Researcher: The target is a DUF2188 domain-containing protein from Cupriavidus, possibly just one domain of it: MPNVHVVPSGGKWKVEVERGTQDTPTYDSEDAAIVAATALARKLQGELLVHGADGAIRIRNSFGNDARDVRR

The starting binder is a nanobody, numbered sequentially along its chain: QVQLQESGGGLVQSGGSLRLSCAASRNIDDIYYFGWYRQAPGNQRELVASILNFDVTLYVDSVKGRFTISRDIAENTVYLQMNSLNPEDTAVYYCKGGRVVGGVFVSYWGKGTQVTVSS

Modelled complex:
């Protein structure tokens, strides 16, 4: 499950994808980074992790439930 | 230019509920991000909940299961339903909206509304 991280860095925010992503842009605001990271996490059906300044995860949200185990 | 106005704050006893509203001065179809933030005395303003495109909702752990963010596009309004309130939820609550204008992400803050939870 690909994880997409929003990480504060030097007064800006980075969006980082685990495993094999290229350069990721920095964003001037947390909300801009969250919007971009959420769109990517949804596309990849992965997990969004938003980090606080202390490195702790403040938000964790999974988007990989469109193929839920519950079948009809 | 988008103006945001919060309402619905007030004094409530612990265990109680409040519903905050964030009314926008115009249509909000192109506002990709709404967030509720709060600031208690002596603390920095912190994200509480956000709602994005496709009604994706995100919550910080401390409010998960108690707070619900939603929006009504027809009323140009975003809501925060706050249940099971406790004194630690006491803060000024701010609404923030964000959208892309000319390739640049632009955001807007409301003026804030006070929520006080008494024990």
């Amino acid at each position: 499950m690909p994880n997409v991280h929003v990480v504060p860095s030097g007064g800006k925010w980075k969006v980082e994808v685990e495993r094999g992503t290229q350069d990721t842009p920095t964003y001037d605001s947390e909300d801009a980074a969250i919007v971009a990271a959420t769109a990517l996490a949804r596309k990849l059906q992965g997990e969004l992790l938003v980090h606080g300044a202390d490195g702790a995860i403040r938000i964790r949200n999974s988007f990989g439930n469109d193929a839920r185990d519950v079948r009809r | 230019q988008v103006q945001l106005q919060e309402s619905g704050g007030g004094l409530v006893q612990s265990g109680g509920s409040l519903r905050l509203s964030c009314a926008a001065s115009r249509n909000i179809d192109d506002i990709y991000y709404f967030g509720w933030y709060r600031q208690a005395p002596g603390n920095q303003r912190e994200l509480v909940a956000s709602i994005l495109n496709f009604d994706v909702t995100l919550y910080v752990d401390s409010v998960k299961g108690r707070f619900t963010i939603s929006r009504d596009i027809a009323e140009n309004t975003v809501y925060l339903q706050m249940n099971s309130l406790n004194p630690e939820d006491t803060a000024v609550y701010y609404c923030k909206g964000g959208r892309v204008v000319g390739g640049v992400f632009v955001s807007y803050w409301g003026k804030g509304t006070q929520v006080t939870v008494s024990s």

How does it sit?

Modeller: The structures and outcomes here are all computed, and none is an experimental finding. The binder's Tyr33, Leu52, Phe54 and Phe105 line a target helix running through Asp31, Val35, Thr38 and Arg42, while its Lys96 forms a salt bridge with Asp31. Binder Val56 touches target Arg42 and Phe63, and binder Leu58 lies against target strand residues Leu48, Ile59 and Asn61. Framework residues also reach the strands. Each trial edits the best design so far, the reference.

Researcher: I'm deciding whether to order V56D/F105N. Does it bind better or worse than the start?

Modeller: Worse; predicted binding drops sharply, and the binder has no reliable placement. Val56 in CDR2 and Phe105 in CDR3 both offered nonpolar surface, the latter to target Asp31, Ala32 and Val35. Small polar replacements probably cover these patches poorly, though either edit could be responsible.

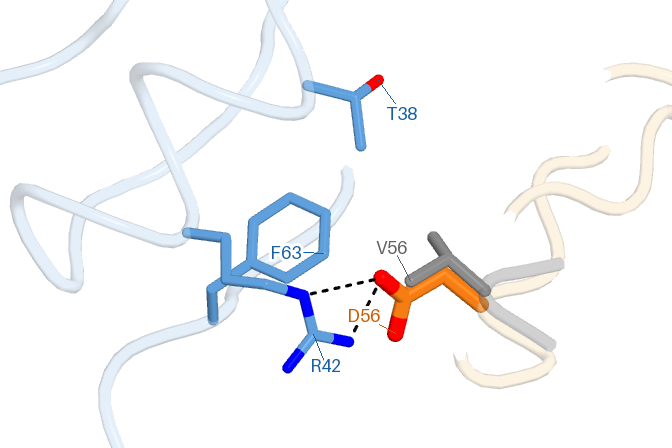
V56D near target Thr38, Arg42 and Phe63, with old side chains gray, new ones orange and target residues blue. In every panel, a dashed line is a polar contact in that particular model; the text follows the consensus of the predictions, so the two can differ.

Researcher: After V100F/F105W, does the binder attach better?

Modeller: Yes, it is predicted to attach better, and becomes the reference. In CDR3, Val100 had no lasting contact, whereas Phe100 reaches target Tyr27, Ala32 and Val35. Trp105 keeps the old phenylalanine's contacts and adds a hydrogen bond to target Asp31, which its ring NH can donate. Both plausibly help.

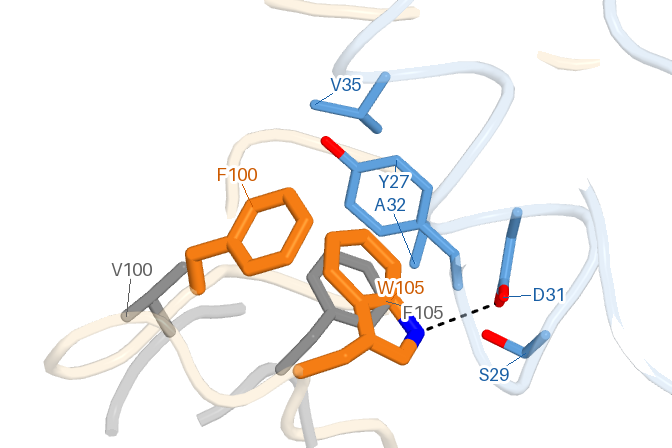
V100F/F105W beside target Tyr27, Asp31, Ala32 and Val35.

Researcher: Has binding improved with Y32D?

Modeller: Yes, predicted binding has improved, and Asp32 carries forward. This CDR1 position goes from resting on target Val35 to only grazing it, so the contacts don't explain the gain.

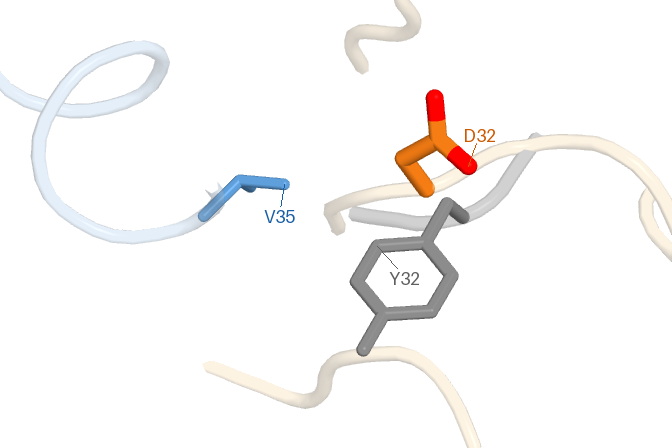
Y32D next to target Val35.

Researcher: Where does Y33M/Y59W/K96H stand?

Modeller: Far behind the reference in the predictions. Met33 in CDR1 still meets target Asp31 and Val35, and CDR2 position 59 stays peripheral. In CDR3, His96 trades lysine's salt bridge with Asp31 for a hydrogen bond, and binder Leu52 loses target Ile34. Histidine is mostly uncharged, so the lost charge pairing is one suspect.

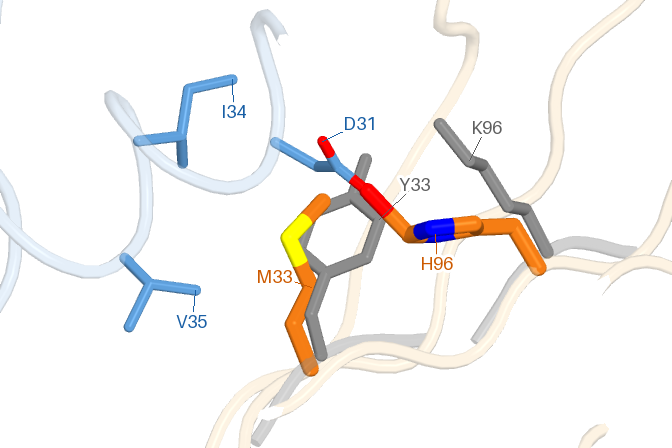
Y33M and K96H with target Asp31, Ile34 and Val35.

Researcher: Would L52E/V56L/F100L disrupt binding?

Modeller: Yes, modelled binding is badly disrupted, with no dependable arrangement left. Leu52 in CDR2 sat on target Ile34, Val35 and Thr38, a largely nonpolar patch likely to suit glutamate poorly. But Phe100 loses its ring and Val56 changes shape too, so the blame can't be assigned.

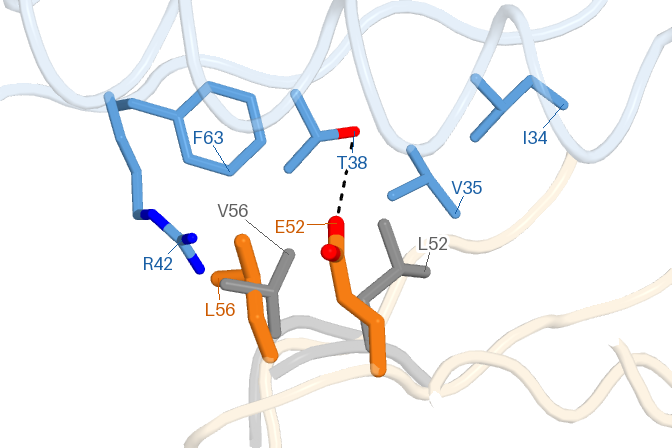
L52E and V56L among target Ile34, Val35, Thr38, Arg42 and Phe63.

Researcher: Does V56I/G102R improve binding, or is it a liability?

Modeller: Neither; it's predicted to be neutral, so the reference stays. Ile56, branched and nonpolar like valine, touches the same target residues, Thr38 and Phe63. CDR3 position 102 makes no consistent contact as glycine or arginine.

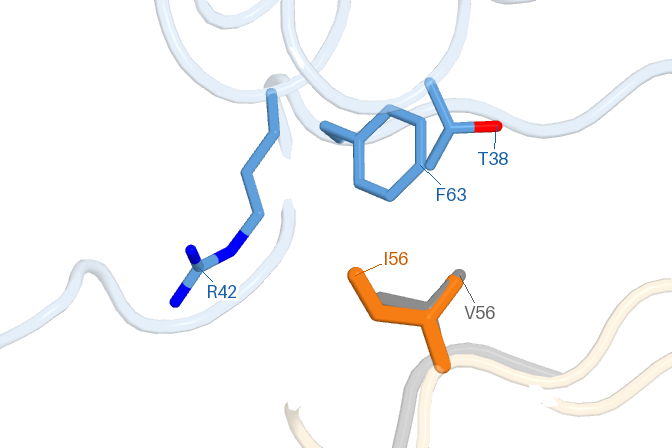
V56I near target Thr38, Arg42 and Phe63.

Researcher: Does L58V/W105N bind better or worse?

Modeller: Much worse, by prediction, and its position on the target is uncertain. In CDR2, valine has less reach than leucine toward target Leu48, Ile59 and Asn61. Asparagine can donate a hydrogen bond like Trp105 but lacks its broad ring. I infer that packing suffers at one or both sites.

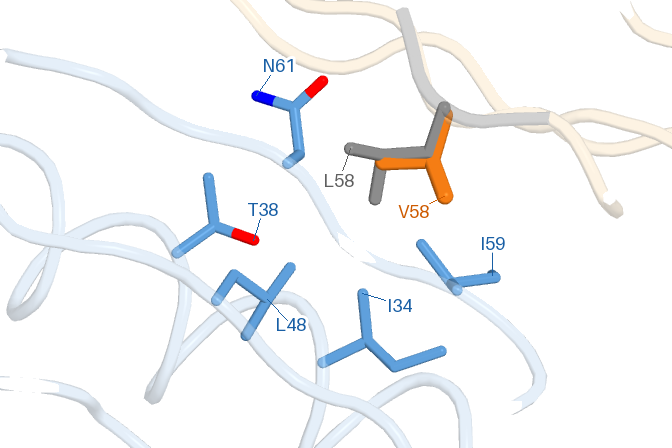
L58V laid onto the earlier design's pose, with target Leu48, Ile59 and Asn61.

Researcher: Does it attach better after V56E/T57N?

Modeller: No, it is expected to attach far less well. Yet Glu56 keeps target Thr38 and Phe63 and gains a salt bridge with Arg42, while neighbouring position 57 still just brushes target Asn61. The contacts don't account for the drop. Stripping water from a carboxylate may cost more than the bridge repays.

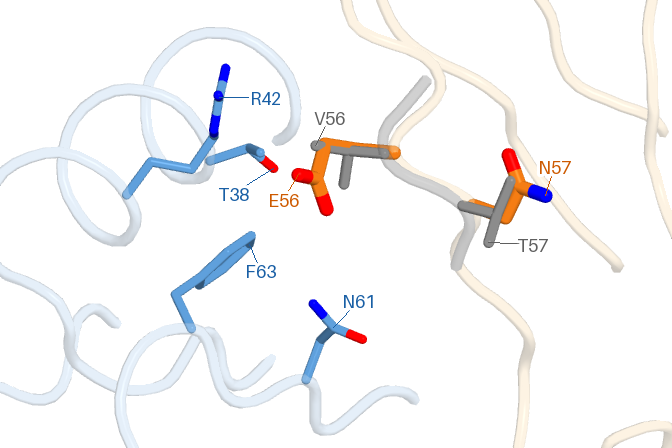
V56E/T57N with target Thr38, Arg42, Asn61 and Phe63.

Researcher: Compared with the reference, has D29S/I31F/N53R improved binding?

Modeller: Yes, computed binding has improved, and all three edits carry forward. Binder positions 29 and 31 in CDR1 and 53 in CDR2 make no persistent target contact before or after. Loop shape or the more positive charge might matter, but that is conjecture.

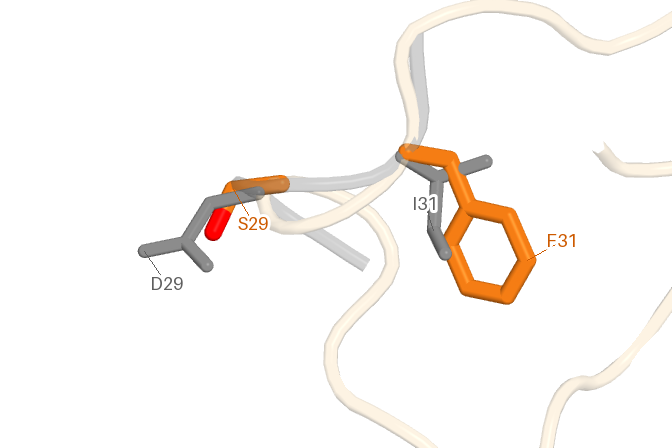
D29S and I31F, with no target residue close enough to draw.

Researcher: Where does Y59G/W105T stand against that reference?

Modeller: Far behind, as modelled. Thr105 loses tryptophan's hydrogen bond to target Asp31 and only skims target Ser29 and Ala32. Nearby contacts shift, with binder Phe100 leaving target Tyr27. Threonine seems too small for this site, although glycine at 59, still marginal to the interface, could also loosen the binder's backbone.

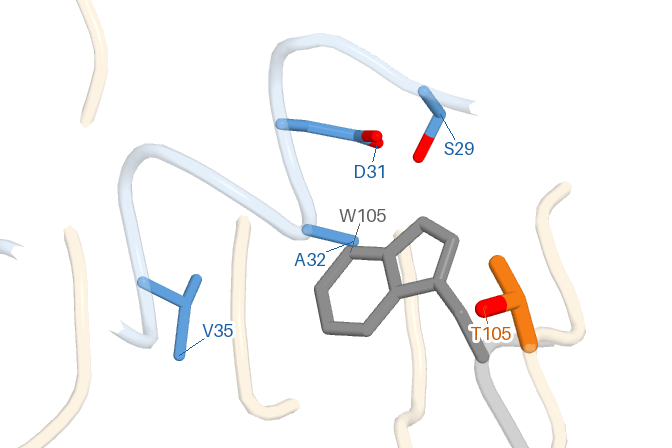
W105T with target Ser29, Asp31, Ala32 and Val35.

Researcher: Would Y33N/L52F/W105V disrupt binding?

Modeller: Yes, the prediction is severe disruption, without a trustworthy pose. Tyr33 and Trp105 both covered target Asp31 and Val35, and both rings are gone. Phenylalanine may also crowd the place Leu52 occupied against target Val35 and Thr38.

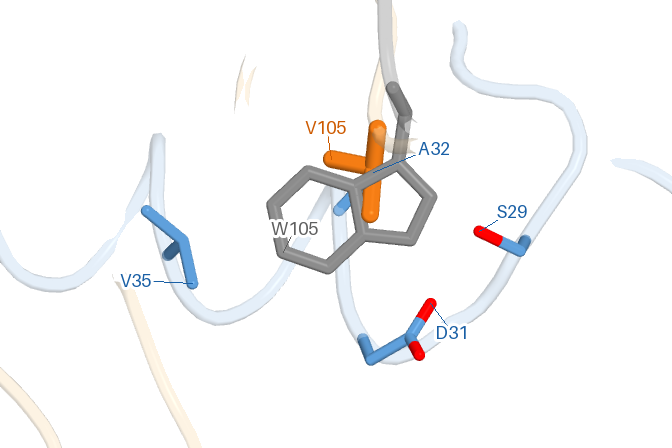
W105V laid onto the earlier design's pose, with target Asp31, Ala32 and Val35.

Researcher: Is L58Y/K96Y an improvement or a liability?

Modeller: A large predicted liability. Tyr58 keeps leucine's contacts, adds target Ile34 and hydrogen-bonds to target Thr38. Tyr96, however, replaces the salt bridge to target Asp31 with a hydrogen bond. That echoes His96 and suggests the positive charge matters, though neither substitution appears alone.

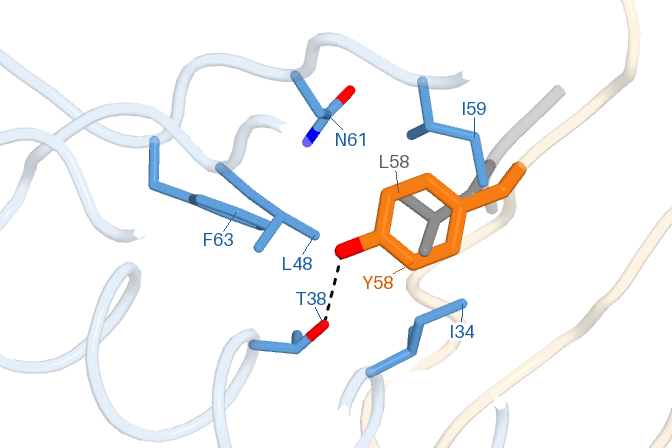
L58Y among target Ile34, Thr38, Leu48, Ile59 and Asn61.

Researcher: And Y33D/Y59F, better or worse?

Modeller: Worse; expected binding falls steeply, and no convincing pose emerges. Phe59 removes only a hydroxyl at the interface's edge. Asp33 is the likelier cause, since it removes a ring from target Val35 and would put a negative charge beside target Asp31.

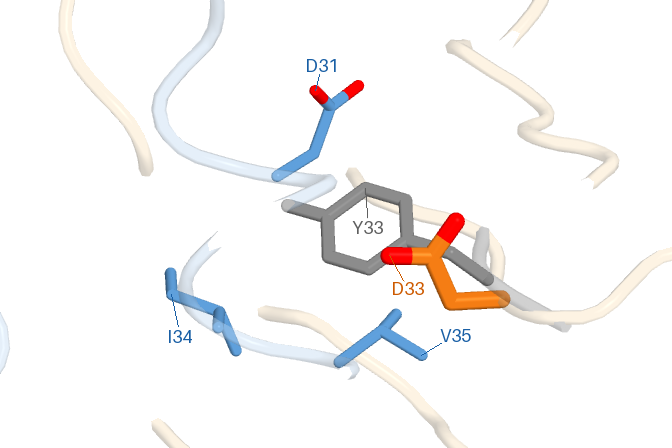
Y33D laid onto the earlier design's pose, with target Asp31, Ile34 and Val35.

Researcher: With Y59W/F100I, does it attach better?

Modeller: No, it attaches less well in the model. Ile100 fails to hold the contacts Phe100 made with target Tyr27, Ala32 and Val35, while Trp59 remains on the fringe. Binder Ser107 gains a hydrogen bond to target Asp31, apparently not enough to compensate. Like the original valine, isoleucine probably lacks the reach.

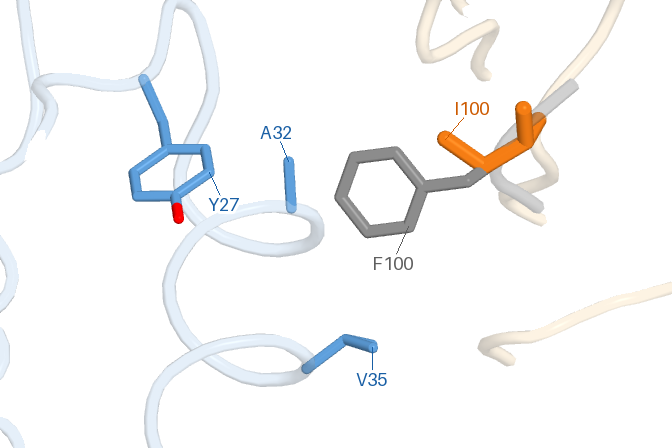
F100I with target Tyr27, Ala32 and Val35.

Researcher: Has binding improved with F54G/F100W/W105Y?

Modeller: No, predicted binding is on a par, and the reference stays. Gly54 in CDR2 gives up target Arg42, which binder Val56 now touches. Trp100 retains only target Tyr27, and Tyr105 keeps target Ala32 and the hydrogen bond to Asp31 but loses Val35. Other aromatics appear tolerable here, and Phe54 may be dispensable, unless gains and losses cancel.

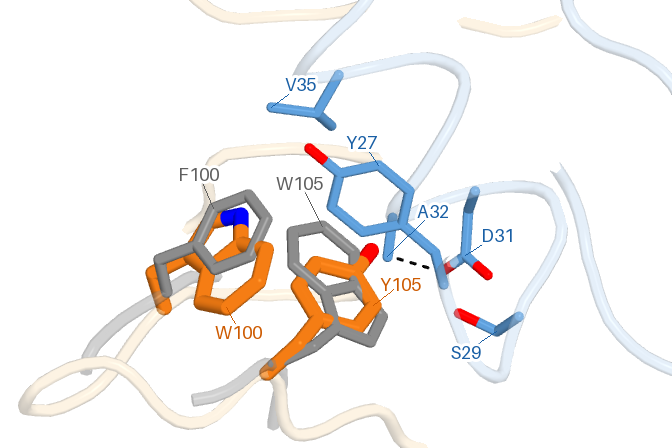
F100W and W105Y with target Tyr27, Asp31, Ala32 and Val35.

Researcher: Where does L52I/S107K stand?

Modeller: It is predicted to fall far behind the reference. Ile52 still touches target Val35 and Thr38. Position 107 in CDR3 goes from grazing target Asp31 to lying against target Ser29, while binder Phe100 loses target Tyr27 and Ala32. Either isoleucine's different branching or the long lysine could be displacing the loop.

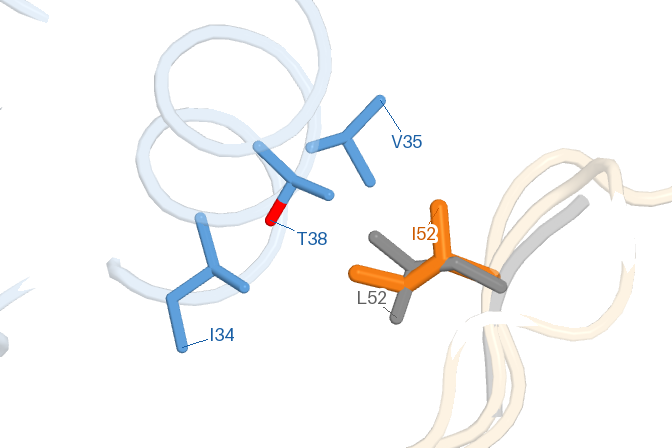
L52I with target Ile34, Val35 and Thr38.

Researcher: Which design is best overall?

Modeller: The one carrying D29S/I31F/Y32D/N53R/V100F/F105W. It is predicted to bind far better than the start, with a confidently modelled interface: QVQLQESGGGLVQSGGSLRLSCAASRNISDFDYFGWYRQAPGNQRELVASILRFDVTLYVDSVKGRFTISRDIAENTVYLQMNSLNPEDTAVYYCKGGRFVGGVWVSYWGKGTQVTVSS

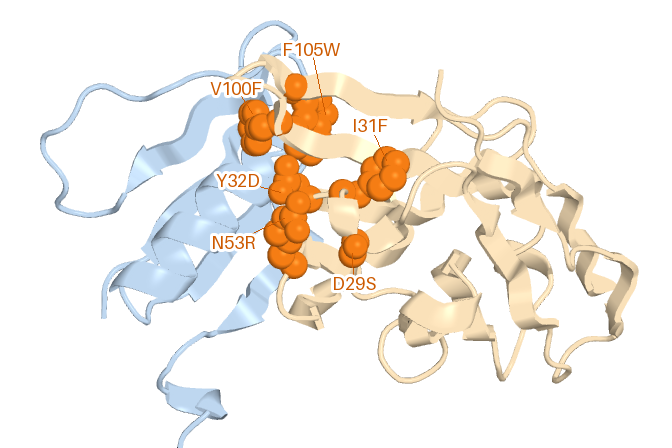
The final complex, with the target pale blue, the binder pale orange and side chains that differ from the start as orange spheres.

Researcher: What does this target want from a binder?

Modeller: The predictions favor aromatic cover around the target's Tyr27, Asp31, Ala32 and Val35. That means tyrosine at binder position 33, a ring at 100, and at 105 a ring that can also hydrogen-bond to Asp31, with Lys96 supplying that aspartate's opposite charge. Further along, they favor nonpolar side chains that fit closely: binder Leu52 on target Val35 and Thr38, valine or isoleucine at 56 by target Phe63, and binder Leu58 on the strands. The binder's Ser29, Phe31, Asp32 and Arg53 are worth keeping, though contacts don't explain why.

The predictions argue against small residues at binder positions 100 and 105, acids at 33, 52 or 56, and losing the charge at 96. Most of this is inferred from combined edits, and an added salt bridge or hydrogen bond is no guarantee of better predicted binding.